Shaping a nanobody against a DUF3127 protein

A lysine on one strand of the target sits among four side chains of the starting nanobody, two of which hydrogen-bond to it. The target is a DUF3127 domain-containing protein from Pseudomonadota, and the sequence shown may be one domain of it. Every structure and outcome here is a computed prediction, untested by experiment.

Target sequence: MAVLEGNVAFVNLDEHEVYQGQSTGKYSLVLSLESADADKLAEQGVKLREYEGTKQRKFASKYDVPLFDAEGMDFNGRLTRGSKVRIAYQEGQEHPVHGVSTYLNKVKVLELAEAADGGGDF

Starting nanobody: QVQLQESGGGLVQAGGSLRLSCKASGIEFIDALTTWYRQAPGKERELVALINRGGGTYTVDSVKGRFTISRDNVQNTVYLEMNNLKPEDTAVYYCNAWSGSPRKQYWGQGTQVTVSS

Predicted starting complex, target first:
């Protein structure tokens, strides 16, 4: 298991991810990663996707995932695309087709991107 | 109200062993992500080990093979078994729990572990 920093490309941490109209049963976070971190994951058997010159990896959990602010306090806002985060994650067993799985345990929000979707309190 | 109480800390010689316990009331560890953190004087608090709701465990590389986290759901207690202790393991160890209902983390008061050379 490791700690990793990256920028949010996609986020489904409030509700399960939906694919083709069906819940996947999992929360997910897709990070854009620096080349060095992406290379390290690849050496460990994790498959990555390249998008517009940036390596990306999805991290998923069947359980809801705690979020914290940069000071380590509970984060009660909405995590947005472009935010910088640090995650704690676990690698699973290697699958012959899908490679090594990556399970998400915790998210620390280091820098929250613009709240375009109104990530305010009630 | 949620309370977490750590115990099992103390003074031990290098190469020795300790088992820390974290007993909870007001929250069930089977429903929580539970984490041991530690903080040495003048250092940032750091994650040491965690156990998720499904029983999956993690330990950081610096303690891998020496520390083991486990959970007893009947006694509602999480353990950190620490073997082959080193002076750099000297810190206050904190138990942390998060269940998501409410979306709030809970902390114990900490237990001191001191490893002498």
């Amino acid at each position: 298991m490791a700690v990793l920093e990256g920028n949010v490309a996609f986020v489904n941490l409030d509700e399960h991810e939906v694919y083709q109209g069906q819940s996947t049963g999992k929360y997910s976070l897709v990070l854009s990663l620096e080349s060095a971190d992406a290379d390290k994951l690849a050496e460990q058997g994790v498959k990555l996707r390249e998008y517009e010159g940036t390596k990306q990896r999805k991290f998923a959990s069947k359980y809801d995932v705690p979020l914290f602010d940069a000071e380590g306090m509970d984060f009660n806002g909405r995590l947005t695309r472009g935010s910088k985060v640090r995650i704690a994650y676990q690698e699973g067993q290697e699958h012959p087709v899908h490679g090594v799985s990556t399970y998400l345990n915790k998210v620390k929000v280091l820098e929250l991107a613009e709240a375009a979707d109104g990530g305010g309190d009630f | 109200q949620v309370q977490l109480q750590e115990s099992g800390g103390g003074l031990v010689q290098a190469g020795g062993s300790l088992r820390l316990s974290c007993k909870a009331s007001g929250i069930e560890f089977i429903d929580a992500l539970t984490t041991w953190y530690r903080q040495a004087p003048g250092k940032e608090r750091e994650l040491v080990a965690l156990i998720n709701r499904g029983g999956g465990t993690y330990t950081v590389d610096s303690v891998k093979g020496r520390f083991t986290i486990s959970r007893d759901n009947v006694q509602n207690t999480v353990y950190l078994e620490m073997n082959n202790l080193k002076p750099e393991d000297t810190a206050v160890y904190y138990c942390n729990a998060w269940s998501g209902s409410p979306r709030k983390q809970y902390w114990g008061q900490g237990t001191q572990v001191t490893v002498s050379s």

Numbering runs sequentially along each chain, with no antibody scheme. The lysine is target K106, and the binder surrounds it with L33, T35, Y37 and L47. The binder's CDR2 loop meets target M1, Y63, D64, Q90 and N105, while CDR3 reaches D64 to P66, F68, G72 and D74. Each step edits the incumbent, the best binder so far, and is compared with it.

Is predicted binding preserved, improved or reduced following Q to I at position 105? Greatly reduced. In CDR3, Q105 rests on target F68 and hydrogen-bonds to the backbone of G72, while its own backbone bonds to D74. The variant has no reliable placement on the target. Isoleucine lacks an amide, which suggests that this spot needs polar bonding as well as packing.

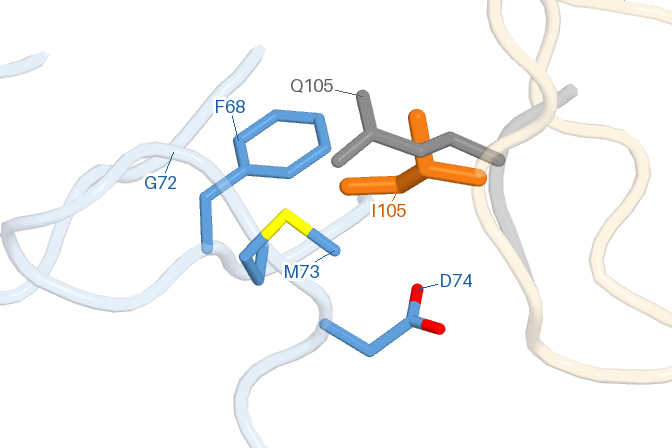
Q to I at position 105 near target F68, G72 and D74, with the old side chain gray, the new one orange and target residues blue. Throughout, dashed lines are the polar contacts of just the one model drawn; the text follows the consensus of the predictions, so the two can differ.

Suppose we claim that G to D at position 100 impairs predicted recognition. Is that true? True, it is impaired. G100 in CDR3 only grazes target D64, and the variant finds no convincing pose. Aspartate may add unwelcome bulk, as well as a negative charge beside another.

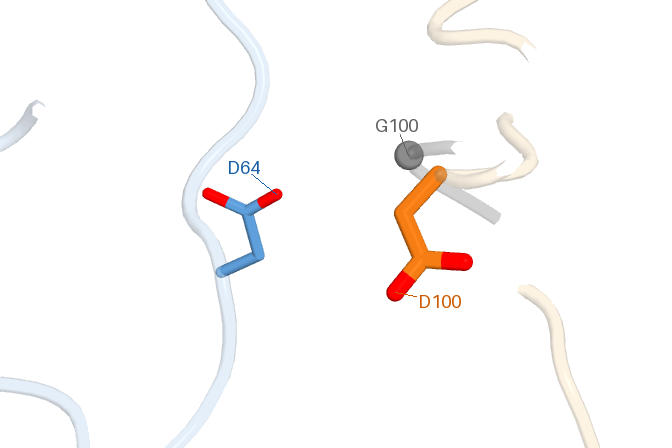
G to D at position 100, beside target D64.

How would Q to P at position 105 change the modelled interaction? It would weaken it greatly, leaving no dependable pose. Proline has neither the amide that reaches target G72 nor a backbone NH to offer D74, so lost hydrogen bonding is again a plausible cause.

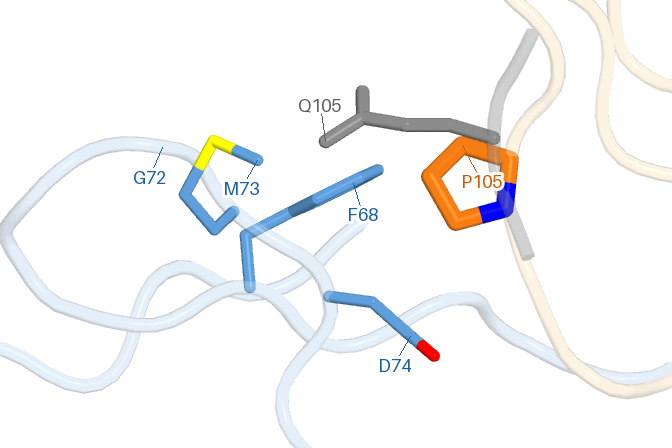
Q to P at position 105, near target F68, G72 and D74.

Does R to L at position 53 preserve, improve or reduce predicted binding? It reduces it sharply. R53 in CDR2 lies against target Y63 and forms a salt bridge with D64. The variant cannot be placed with confidence. Leucine could cover an aromatic ring, but probably misses the polar link to D64.

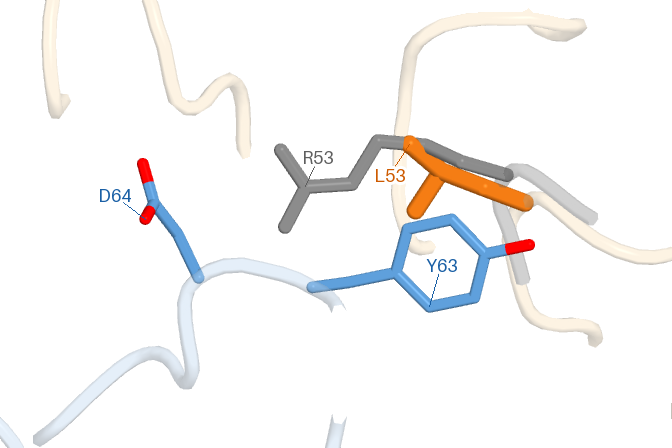
R to L at position 53, by target Y63 and D64.

Is it true that L to E at position 33, L to V at position 50 and G to S at position 54 together impair predicted recognition? Yes, they do. Originally L33 in CDR1 packs against target P66 and K106, L50 meets target N105, and G54 skims Y63. The variant adopts a different pose: E33 bonds to target H16 but sits near the like charge of E15, V50 touches H16 and S23, and S54 brushes G21. Lost nonpolar packing may drive the move, though no edit is isolated.

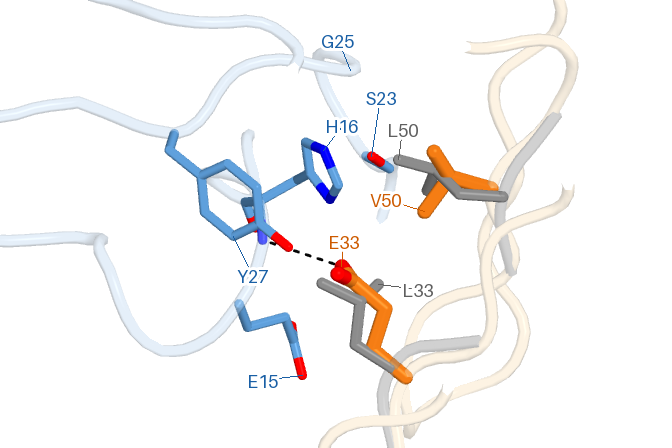
L to E at position 33 and L to V at position 50, with the old binder laid onto the new pose near target E15, H16 and S23.

How would G to P at position 56 change the modelled interaction? It would strengthen it greatly, and this variant becomes the incumbent. Both residues only brush target Q90, and binder R53 even loses its salt bridge with D64, bonding to that residue's backbone instead. Contacts do not explain the gain. Proline restricts the backbone, so it may hold CDR2 in a useful shape.

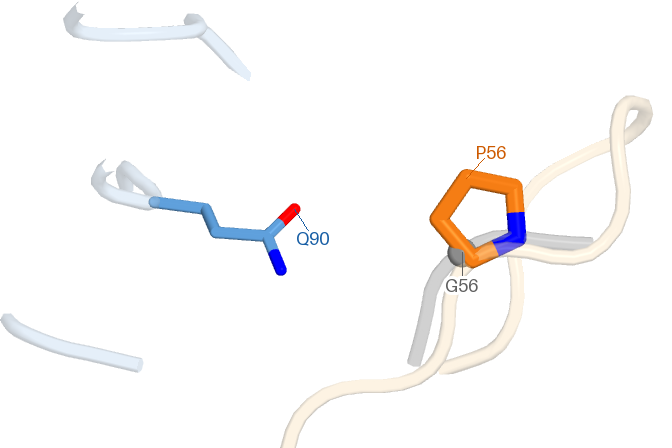
G to P at position 56, near target Q90.

Is predicted binding preserved, improved or reduced after G to V at position 54? Much reduced. In the incumbent, the backbone of G54 hydrogen-bonds to target Y63. Valine trades that bond for packing on Y63, and neighboring R53 loses its bond to the D64 backbone. A branched side chain probably distorts this part of CDR2.

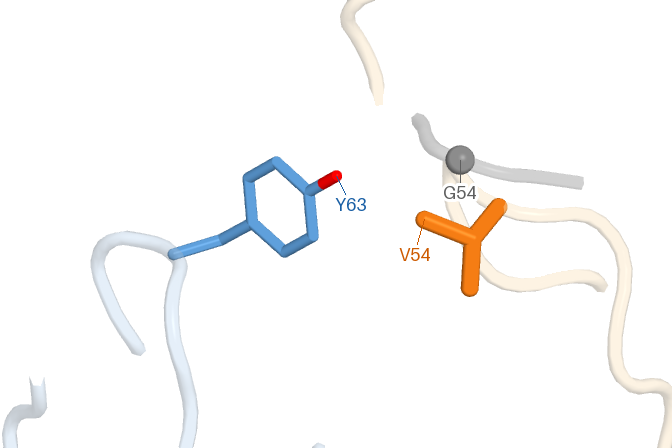
G to V at position 54, beside target Y63.

Would it be true to say that L to I at position 50, R to L at position 53 and R to G at position 103 impair predicted recognition? True, and severely. In the incumbent, L50 touches target N105, R53 engages Y63 and D64, and R103 in CDR3 pairs with D64 and bonds to the V65 backbone. No credible pose remains. Removing both arginines from an acidic loop is a likely cause, but the edits cannot be separated.

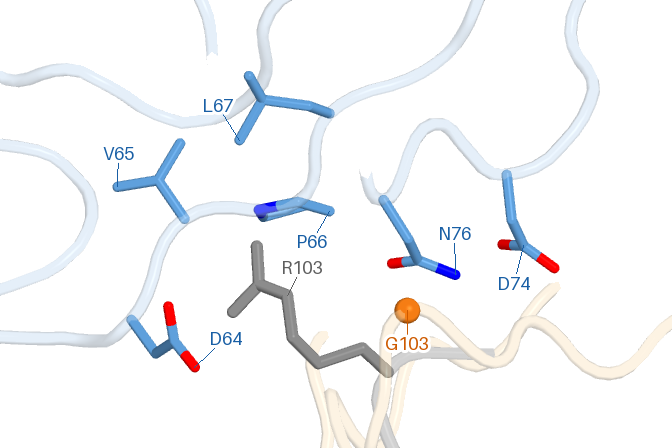
R to G at position 103, with the variant laid onto the earlier pose near target D64, V65 and P66.

How would T to R at position 35, Y to V at position 58 and Q to I at position 105 change the modelled interaction? They would weaken it greatly. T35 bonds to target K106, Y58 leans on Q90, and Q105 links to G72 and D74, whereas the variant has no trustworthy placement. Arginine might crowd and repel K106, although I105 was already costly alone and could account for the result.

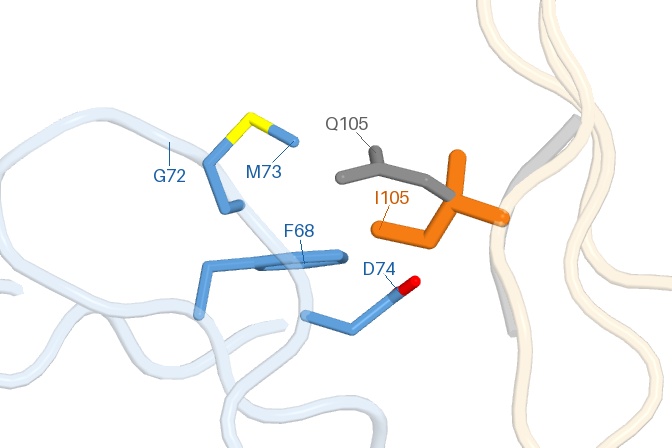
Q to I at position 105, with the variant laid onto the earlier pose near target F68, G72 and D74.

Do N to I at position 52, Y to L at position 58 and T to V at position 59 preserve, improve or reduce predicted binding? They reduce it. I52 keeps the contact with target Y63 but loses the hydrogen bond from N52 to target N105. L58 touches M1 as well as Q90, and V59 grazes M1 where T59 had no steady partner. Binder E44 gains a salt bridge with target R86, while R53 loses its bond to D64. The lost hydrogen bonds may outweigh these additions.

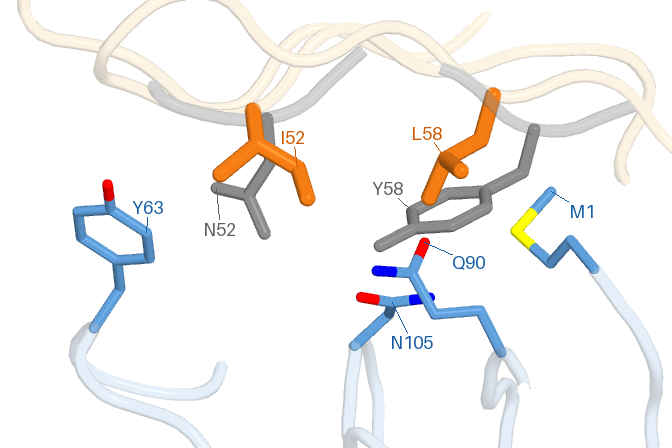
Y to L at position 58 and N to I at position 52, near target M1, Y63, Q90 and N105.

Is it true that P to L at position 56 impairs predicted recognition? It is true. Where proline hardly reaches target Q90, leucine packs against Q90 and Y103 and bonds to Q90 through its backbone. The salt bridge from binder R53 to D64 also returns. These extra contacts do not explain a decline, which suggests that loop shape matters more here.

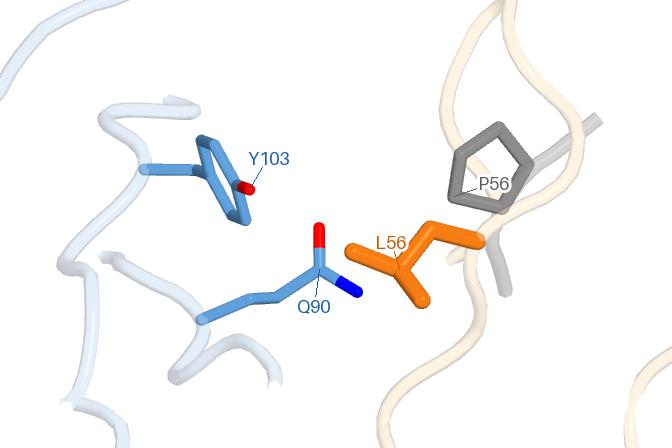
P to L at position 56, near target Q90 and Y103.

How would P to S at position 56 change the modelled interaction? It would weaken it greatly. Serine brushes target Q90 just as proline does, so contacts offer no explanation. Proline outperforms glycine, leucine and serine here, consistent with a benefit from its rigid ring.

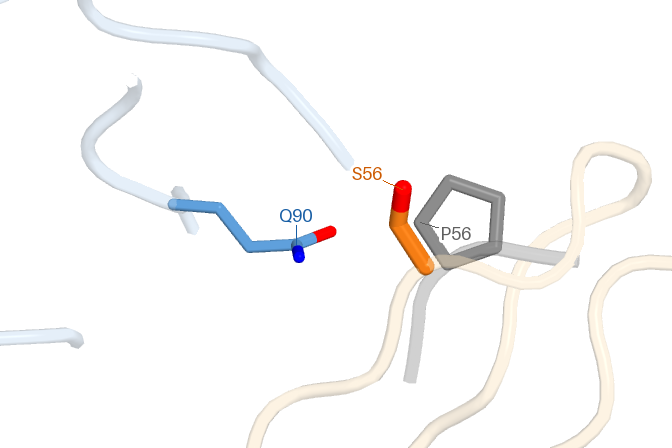
P to S at position 56, near target Q90.

Is predicted binding preserved, improved or reduced following Y to T at position 58? Improved, and the edit joins P56 in the incumbent. Both side chains pack against target Q90, so the reason is unclear. A compact residue that keeps a hydroxyl may fit more comfortably between Q90 and the target's amino terminus.

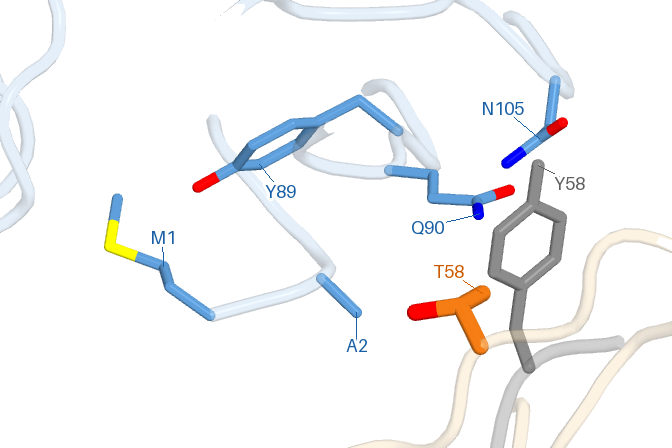
Y to T at position 58, near target M1, Q90 and N105.

Take the claim that W to Q at position 98, R to Y at position 103 and K to Y at position 104 impair predicted recognition. Is it true? True, and by a wide margin. W98 covers target D64, V65 and P66, R103 grips D64 and V65, and K104 lies just within reach of D74. The variant settles into no reliable pose. Losing an aromatic face and two positive charges probably suits this acidic surface poorly, but each edit's share is unknown.

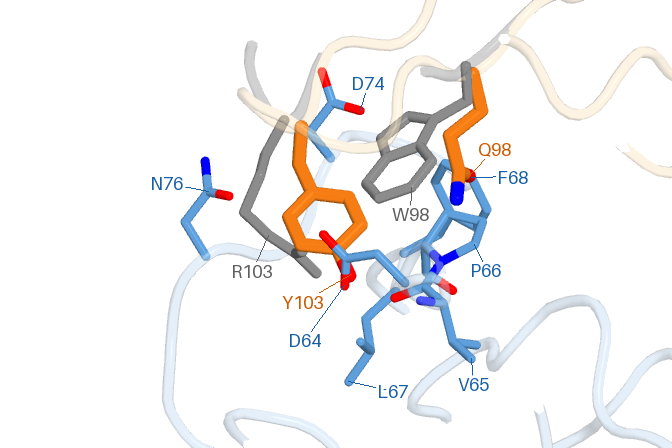
R to Y at position 103 and W to Q at position 98, with the variant laid onto the earlier pose near target D64 to F68.

How would G to Y at position 100 change the modelled interaction? It would weaken it greatly. Tyrosine packs against target Y63 and D64, where glycine only skims D64. Binder W98 shifts from V65 toward F68, and R103 presses on D64, while R53 and R103 lose their bonds to the target backbone. As with aspartate, an added side chain may disturb a close fit.

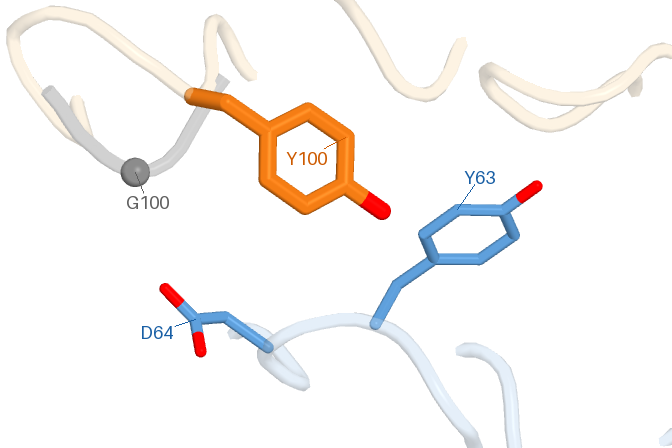
G to Y at position 100, beside target Y63 and D64.

Is predicted binding preserved, improved or reduced following W to Y at position 98, K to R at position 104 and Q to N at position 105? Improved, and all three edits enter the incumbent. Y98 keeps the packing on target D64 to P66 and adds a hydrogen bond to D64. R104, like lysine, hardly meets D74. Binder N105 gives up the bond to G72 but stays on F68 and now bonds to D74 through both side chain and backbone. Elsewhere, binder Y37 packs against K106 and R103 gains a salt bridge with D14. The added polar links may help, though no single edit can be credited.

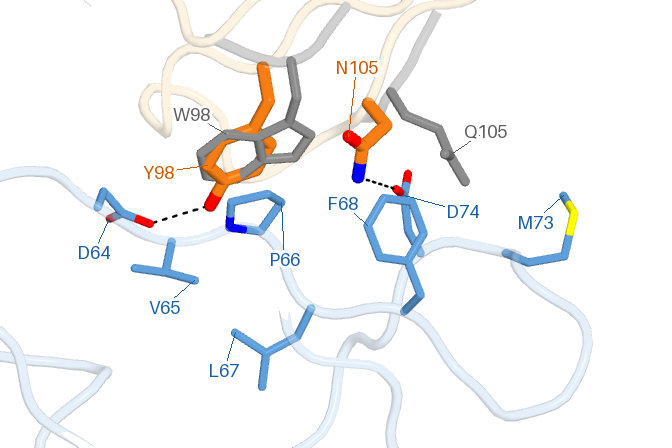
W to Y at position 98 and Q to N at position 105, near target D64 to F68 and D74.

This incumbent is the best design overall, carrying P56, T58, Y98, R104 and N105. It has a confidently modelled interface and is predicted to bind far better than the starting nanobody.

Final nanobody: QVQLQESGGGLVQAGGSLRLSCKASGIEFIDALTTWYRQAPGKERELVALINRGGPTTTVDSVKGRFTISRDNVQNTVYLEMNNLKPEDTAVYYCNAYSGSPRRNYWGQGTQVTVSS

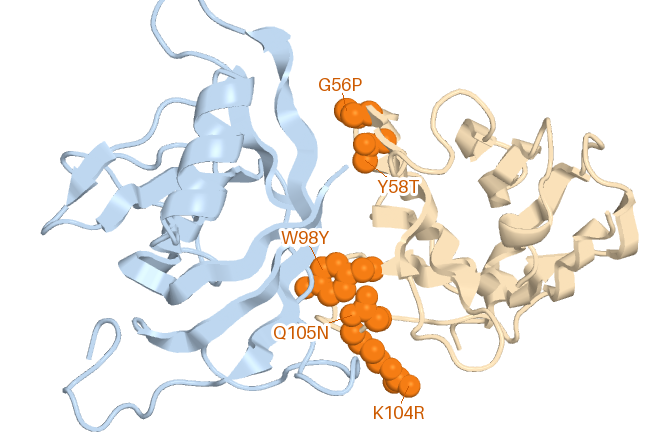
The whole final complex, with the target pale blue, the binder pale orange and the side chains that differ from the start as orange spheres.

The predictions favor a binder that cradles target K106 with nonpolar L33 and L47 and hydrogen-bonding T35, Y37 and N96, although none of these is tested alone. At the target loop from Y63 to P66, they favor arginines at binder positions 53 and 103 and an aromatic ring at 98. Near target F68 and D74, they favor an amide side chain at binder position 105. Beside target Q90, they favor proline at 56 and a compact threonine at 58.

The predictions argue against replacing the glycines at binder positions 54 and 100, putting leucine at 53, or putting isoleucine or proline at 105. They also warn against adding contacts for their own sake, since extra packing here repeatedly accompanies weaker predicted binding.